# Designing a minibinder for a PNKP phosphatase domain

An exposed β-strand edge offers backbone hydrogen bonds, but water already satisfies them. A binder must replace that water while fitting the nearby mixture of greasy and charged side chains. That is the problem at this site on a polynucleotide kinase (PNKP) phosphatase domain-containing protein from Thermoprotei.

Target sequence: MVKAIVVDLDGVLFDVSERIRRCLEEVGVDDLSKADSKQRRRFWNLFLSPKYMYLDRPNLDVVAHVKLMKRSGYRIIIVTGRVEETQKYATLNQLRRYEIPVDEIYFRKKGDYRKDYELKLEVIRHLLDVGYEIEEVWDDSERVIEALKNILPNTKLVLYRNPIAEYRVRGR

Starting 75-residue binder: MSRIIVIDADDPESWLKFILRILKDISSQSDKQEEFQQLIAEAEELLKRFRNGEDPEKAMKEREKLKKKVSKVFQ

Predicted complex (target, then binder):
Amino acid sequence: MVKAIVVDLDGVLFDVSERIRRCLEEVGVDDLSKADSKQRRRFWNLFLSPKYMYLDRPNLDVVAHVKLMKRSGYRIIIVTGRVEETQKYATLNQLRRYEIPVDEIYFRKKGDYRKDYELKLEVIRHLLDVGYEIEEVWDDSERVIEALKNILPNTKLVLYRNPIAEYRVRGR
Amino acid sequence: MSRIIVIDADDPESWLKFILRILKDISSQSDKQEEFQQLIAEAEELLKRFRNGEDPEKAMKEREKLKKKVSKVFQ
């Protein structure tokens, strides 16, 4: 049985606070909670595009942990809500630039509007069916962690909480 | 039964525990043992201050400085 860890990108491997700030600035609001529905749609169109992804910086503590797990024989599997059709190549460039090891990566498909926990549950079930033994799952979403509790009874579920991540997502 | 581990930037104790584990693992495998031991000692002292509630404003400033030092070592 092949051992793996599952790691999220935004808010876990990457600090995306500057991408959020620049997207808010272009949309013309101080934070997403003050945005109307049109401004919120524009924000997500920008945020889920490659335009400002060059502003992302890695969370080096998480990167160091991932490197240690890779050296210890674990496969590194990334499961992200990033959109494959618009963000894949920028994502691969970031992983290469910061020398983040990755064995497999699963993206959200364009037009798939399911909630993050629904998509990640589906990927996790697939990994189990293929025969992976999942040692850890790293995510910054309580909802994702709660959804995984029942199908991963022997897995270390890491809720990685960053105040900047709280800004960009929970501010709406 | 799955274990939920919280690593929270708003809870510096949890971050310090996480960092100490990484630093100790790397130190056991590195020729730069002195540099890692200095960071480990710094992190352990800060963890003690947070647990004891000693001078929390100063402790938070020192934690931010430690984050920068640790980030350089992890590069």
């Amino acid at each position: 049985m092949v051992k793996a860890i599952v790691v999220d990108l935004d808010g876990v491997l990457f600090d995306v606070s500057e991408r959020i700030r620049r997207c808010l600035e272009e949309v013309g609001v101080d934070d997403l909670s003050k945005a109307d529905s049109k401004q919120r749609r524009r924000f997500w169109n920008l945020f889920l595009s490659p335009k400002y992804m060059y502003l992302d910086r890695p969370n080096l503590d998480v990167v160091a942990h991932v490197k240690l797990m890779k050296r210890s024989g674990y496969r590194i599997i990334i499961v992200t809500g990033r959109v494959e059709e618009t963000q894949k190549y920028a994502t691969l460039n970031q992983l290469r630039r910061y020398e983040i090891p990755v064995d497999e990566i699963y993206f959200r498909k364009k037009g798939d509007y399911r909630k993050d926990y629904e998509l990640k549950l589906e990927v996790i079930r697939h990994l189990l069916d293929v025969g992976y033994e999942i040692e850890e799952v790293w995510d910054d979403s309580e909802r994702v962690i709660e959804a995984l509790k029942n199908i991963l009874p022997n897995t270390k579920l890491v809720l990685y909480r960053n105040p900047i991540a709280e800004y960009r997502v929970r501010g709406r | 039964m799955s274990r939920i581990i919280v690593i929270d930037a708003d809870d510096p104790e949890s971050w310090l525990k996480f960092i100490l584990r990484i630093l100790k693992d790397i130190s056991s495998q590195s020729d730069k043992q002195e540099e890692f031991q200095q960071l480990i000692a710094e992190a352990e002292e800060l963890l003690k201050r947070f647990r004891n509630g000693e001078d929390p404003e100063k402790a938070m400033k020192e934690r931010e400085k430690l984050k920068k030092k640790v980030s350089k070592v992890f590069q």

All structures here are computed, so every effect on binding is a prediction, not a measurement.

The binder's strand pairs with target Leu157 through Arg161, while its first helix lies against the target helix bearing Asp61, His65 and Leu68. Each step edits the reference, meaning the best binder so far.

## The first helix and neighboring strand

Problem 1. Binder Asp25, in the first helix, only grazes target Leu68. What does Asp25 to Ala do?

Solution. Predicted binding is improved, and Ala25 enters the reference. It packs against Leu68, probably because a methyl group suits that hydrocarbon better than a carboxylate does.

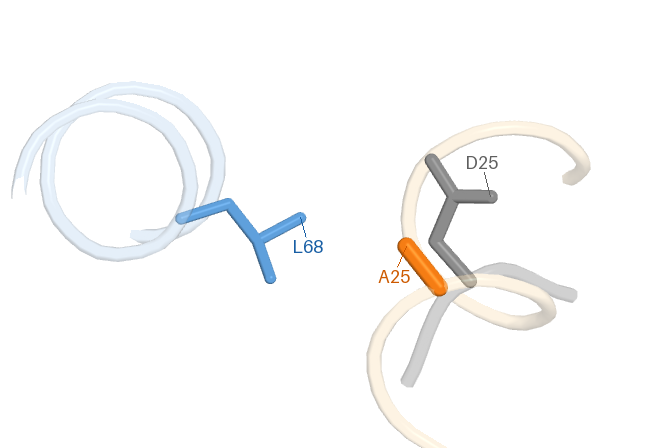
Asp25 to Ala beside target Leu68, with the old side chain gray, the new one orange and target residues blue. Throughout, dashed lines are the polar contacts of just the one model drawn; only those that persist from model to model count as bonds in the text.

Problem 2. Binder Ile26 also rests on target Leu68. How does Ile26 to Asn fare?

Solution. It scores below the reference. Asn26 hydrogen-bonds to target Arg71, which apparently does not repay the lost nonpolar packing.

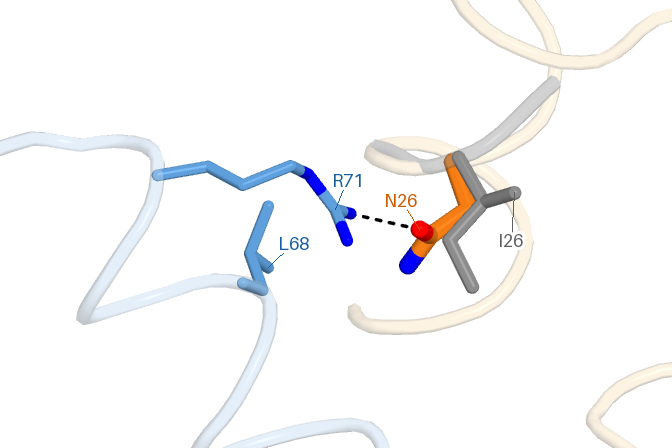
Ile26 to Asn, with target Leu68 and Arg71.

Problem 3. Binder Ile7 pairs its backbone with the target strand and packs against target Trp138, Val158 and Tyr160. Binder loop residue Asp10 brushes target Pro163. What follows from Ile7 to Thr with Asp10 to Asn?

Solution. Predicted binding is greatly reduced, and the binder cannot be placed reliably. Threonine may be too polar for that patch, but neither edit is tested alone.

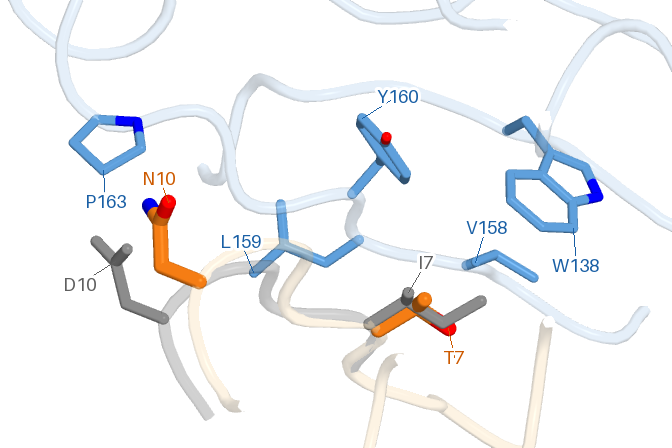
Ile7 to Thr and Asp10 to Asn, with target Trp138, Val158, Leu159, Tyr160 and Pro163.

Problem 4. In the binder helix, Phe18 touches target Asp61, His65 and Trp138, and Ile26 touches target Leu68. What about Phe18 to Leu plus Ile26 to Val?

Solution. The pair scores far below the reference and yields no trustworthy complex. Both side chains shrink, so either could leave a gap.

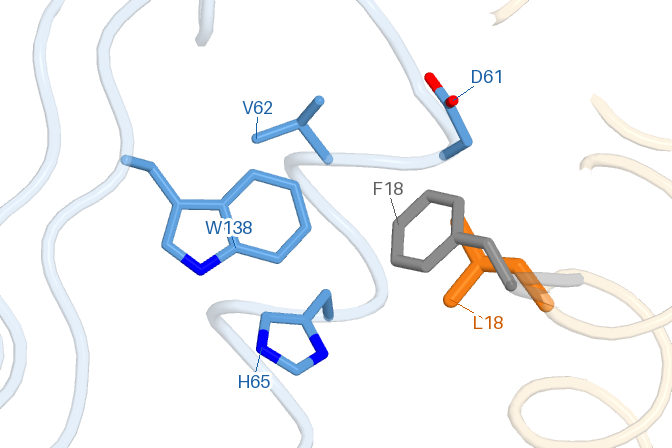
Phe18 to Leu, with target Asp61, Val62, His65 and Trp138.

Problem 5. Binder Ile22 lies against target His65 and Leu68. What does Ile22 to Ala do?

Solution. It is predicted to weaken binding sharply. The binder's placement becomes uncertain, plausibly because alanine cannot fill the space between the helices.

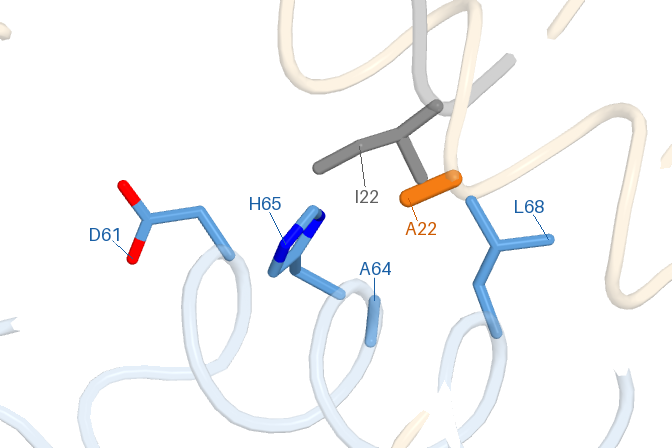
Ile22 to Ala, with target Asp61, Ala64, His65 and Leu68.

Problem 6. Binder Phe18 meets target Asp61, His65 and Trp138. How does Phe18 to Tyr compare?

Solution. Predicted binding is reduced. Tyr18 hydrogen-bonds to Asp61, keeps Trp138 and reaches target Pro163, but leaves His65. Binder Ala25 also loses target Leu68, suggesting that the added hydroxyl shifts the helix.

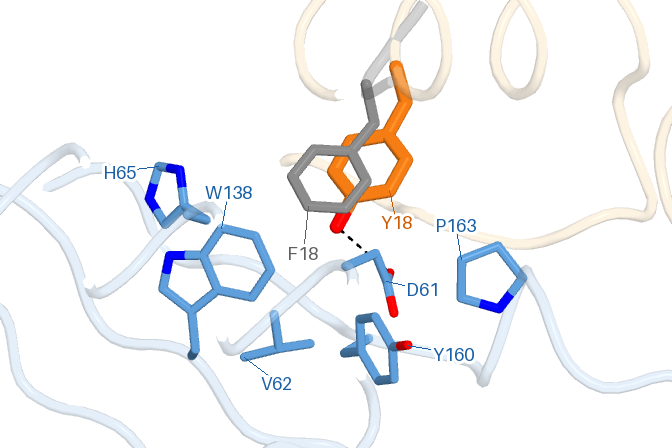
Phe18 to Tyr, with target Asp61, His65, Trp138 and Pro163.

Problem 7. Binder Ile5 touches target Lys156 and makes backbone hydrogen bonds with target Leu157 and Leu159. Does Ile5 to Val matter?

Solution. Predicted binding is essentially unchanged, and Ile5 stays. Valine keeps the same contacts, as expected of another β-branched, strand-favoring residue.

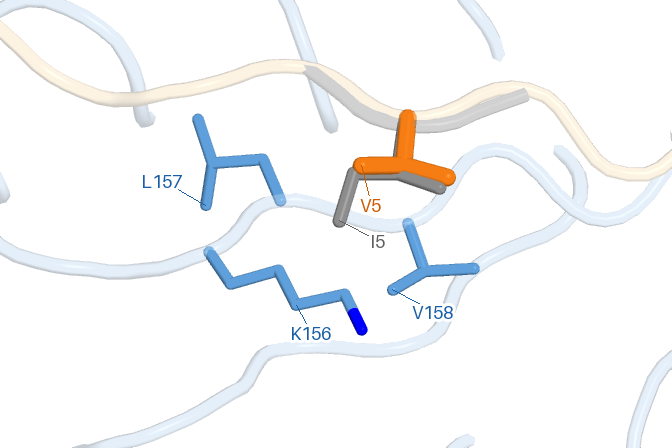
Ile5 to Val, with target Lys156, Leu157 and Val158.

Problem 8. Binder Ile26 sits against target Leu68. What does Ile26 to Met bring?

Solution. It scores above the reference and is carried forward. Met26 has no consistent target contact in this model, so the contacts do not explain the gain.

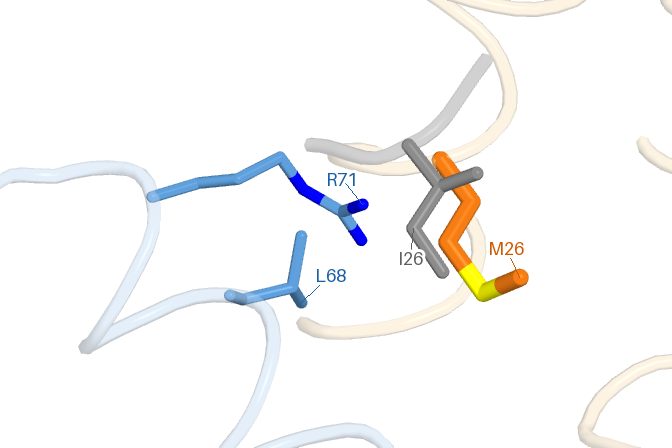
Ile26 to Met, with target Leu68 and Arg71.

Problem 9. Binder Ile19, in the same helix, hardly reaches target Asp61. What happens with Ile19 to Phe?

Solution. Predicted binding is greatly reduced, with no dependable bound arrangement. The ring might disturb the binder's own packing, though the contacts cannot show this.

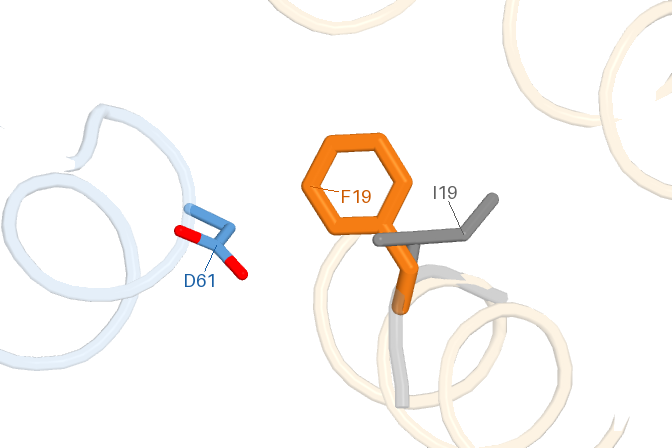
Ile19 to Phe, with target Asp61.

Problem 10. Binder loop residue Arg3 makes a backbone hydrogen bond with target Leu157, and binder Phe18 contacts target Asp61, His65 and Trp138. What about Arg3 to Asn with Phe18 to His?

Solution. Together they are predicted to strengthen binding, and both join the reference. Asn3 keeps the backbone bond and adds hydrogen bonds to the backbone of target Leu152, Pro153 and Thr155. His18 retains packing against Asp61 and Trp138 and hydrogen-bonds to Asp61, while binder Trp15 loses its bond there. Binder Gln29 also gains a hydrogen bond to target Arg71. Better polar matching may explain the gain, but neither edit can take sole credit.

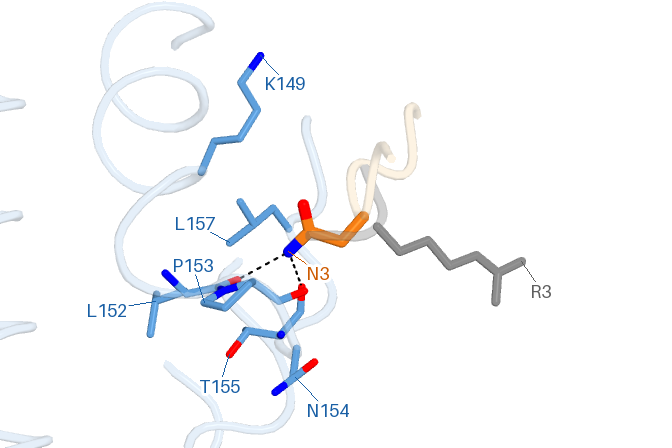
Arg3 to Asn, with target Leu152, Pro153, Thr155 and Leu157.

Problem 11. Binder Ile22 now touches target Asp61 and His65. How does Ile22 to Ala fare in this setting?

Solution. It scores far below the reference. Ala22 keeps only Asp61, and binder Ala25 and Met26, both touching target Leu68 in the reference, lose it. Isoleucine's bulk seems to seat the whole helix.

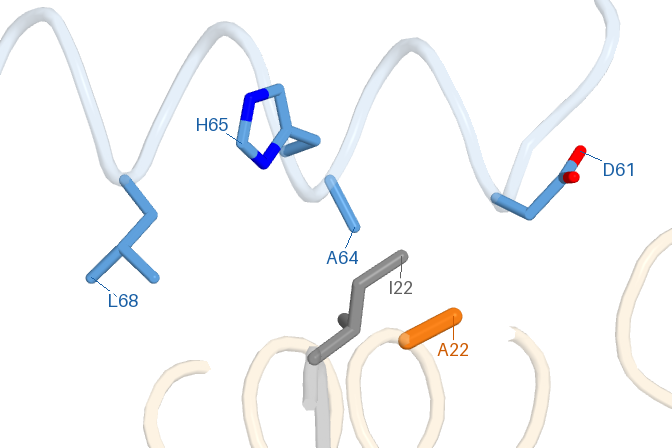
Ile22 to Ala, with target Asp61, Ala64, His65 and Leu68.

## The chain ends, loops and strand

Problem 12. Gln75, at the binder's C-terminus, rests on target Leu60. What does Gln75 to Ala do?

Solution. Predicted binding is about unchanged, so Gln75 remains. Alanine only skims Leu60, suggesting that this contact contributes little.

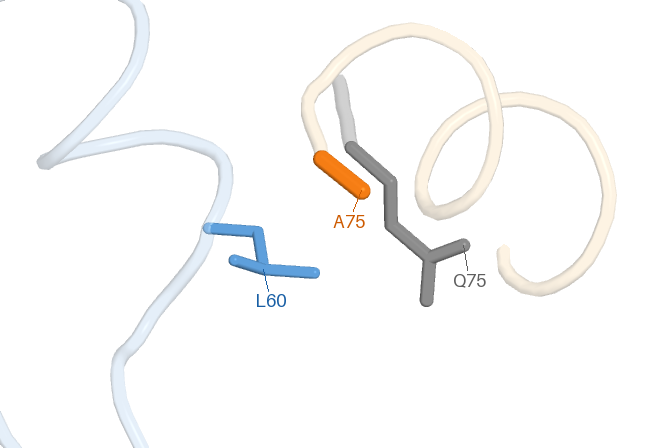
Gln75 to Ala, with target Leu60.

Problem 13. Binder Ala9, just past the strand, shares a backbone hydrogen bond with target Arg161. What about Ala9 to Leu?

Solution. It scores about level with the reference and is not kept. Leu9 preserves the bond and adds packing against target Tyr160, perhaps too exposed to matter.

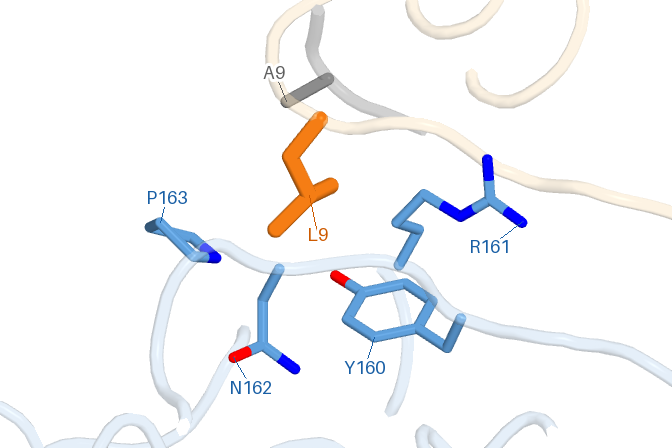
Ala9 to Leu, with target Tyr160, Arg161, Asn162 and Pro163.

Problem 14. Binder Ile5 still touches target Lys156 and pairs with target Leu157 and Leu159. What does Ile5 to Val do in this reference?

Solution. Predicted binding is again about unchanged, and Ile5 stays. The contacts persist, so backbone pairing probably matters more than the extra carbon.

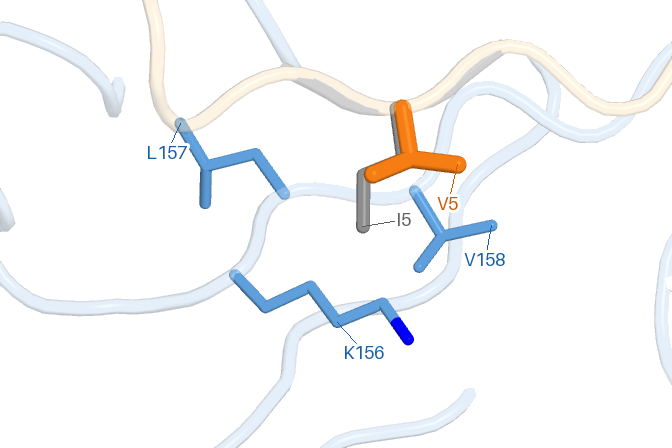
Ile5 to Val, with target Lys156, Leu157 and Val158.

Problem 15. Binder Met1 makes no lasting contact with the target. How does Met1 to Ser fare?

Solution. Predicted binding is improved, and Ser1 is adopted. It merely brushes target Lys149, but at the strand's other end binder Asp8 gains a hydrogen bond to target Asn162, and binder Ala9 meets target Ile164. The benefit may be indirect.

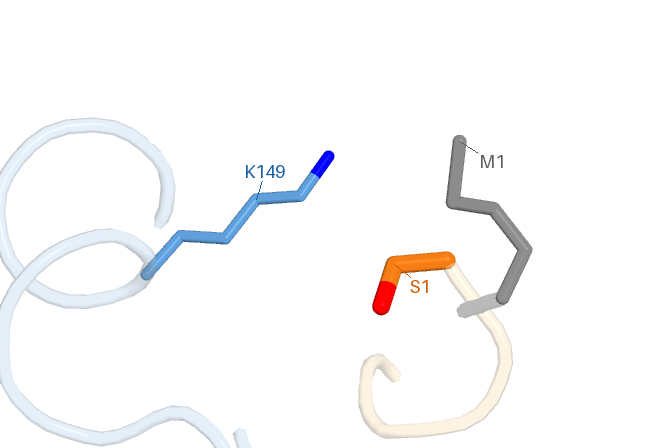
Met1 to Ser near target Lys149, with the old binder overlaid on the new pose.

Problem 16. Binder Asp8 lies against target Arg161 and Asn162, hydrogen-bonding to the latter. What does Asp8 to Glu do?

Solution. It is predicted to weaken binding. Glu8 forms a salt bridge with Arg161, but both it and binder Asp10 lose Asn162, and binder Ala9 loses target Ile164. The longer side chain apparently trades a fitted loop for an ion pair.

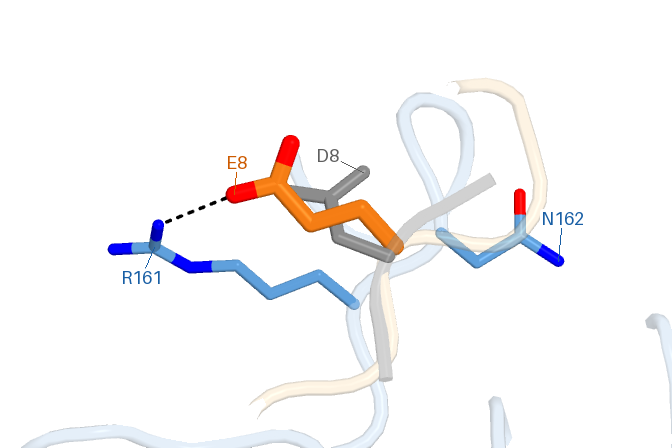
Asp8 to Glu, with target Arg161 and Asn162.

## The facing helices

Problem 17. Binder His18 hydrogen-bonds to target Asp61 and touches target Trp138, while binder Met26 contacts target Leu68. What follows from His18 to Val with Met26 to Trp?

Solution. Predicted binding is greatly reduced, and no credible complex emerges. Valine lacks the ring and its hydrogen bond, and tryptophan may be too bulky, but their effects cannot be separated.

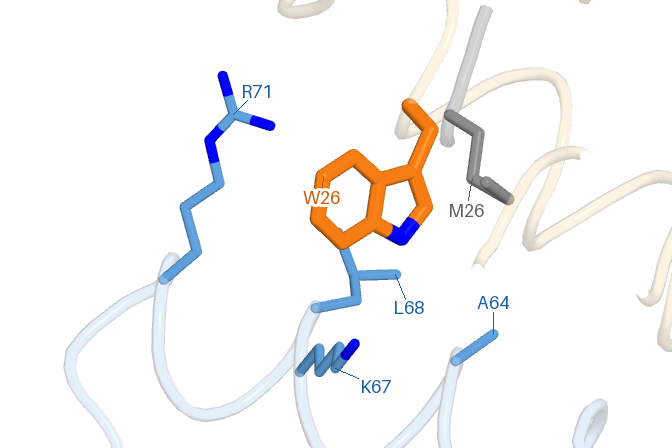
Met26 to Trp, with target Ala64, Lys67, Leu68 and Arg71.

## The whole interface

The best design scores far above the start. It carries Met1 to Ser, Arg3 to Asn, Phe18 to His, Asp25 to Ala and Ile26 to Met, and its interface is confidently predicted.

Final sequence: SSNIIVIDADDPESWLKHILRILKAMSSQSDKQEEFQQLIAEAEELLKRFRNGEDPEKAMKEREKLKKKVSKVFQ

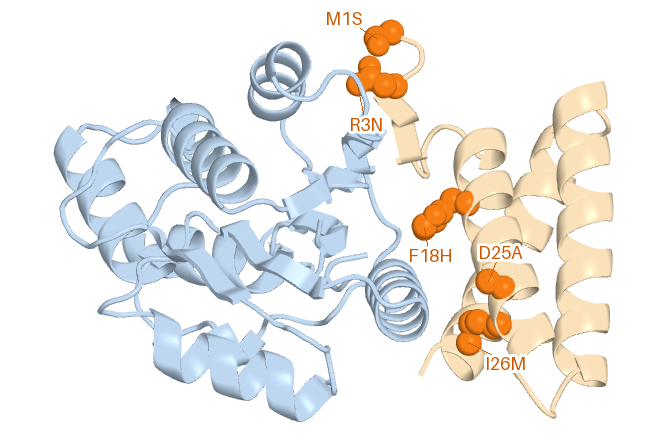
The final complex, with the target pale blue, the binder pale orange and side chains that differ from the start as orange spheres.

The predictions favor a binder strand paired with target Leu157 through Arg161. In the binder, position 5 takes Ile or Val, Ile7 covers the nonpolar patch around target Trp138, and position 8 prefers Asp to Glu beside target Asn162.

On the binder helix, they favor a substantial hydrophobic residue, Ile, at 22, with Ala25 and Met26 facing target Leu68. Binder His18, a compact ring that hydrogen-bonds to target Asp61, is favored in combination with binder Asn3, which bonds to the target backbone.

They argue against Ala22, Phe19, Tyr18, Asp25 and Asn26 in the binder and, from paired edits only, against losing the ring at 18 or making position 7 polar. Here an added hydrogen bond or salt bridge does not reliably repay the packing it displaces.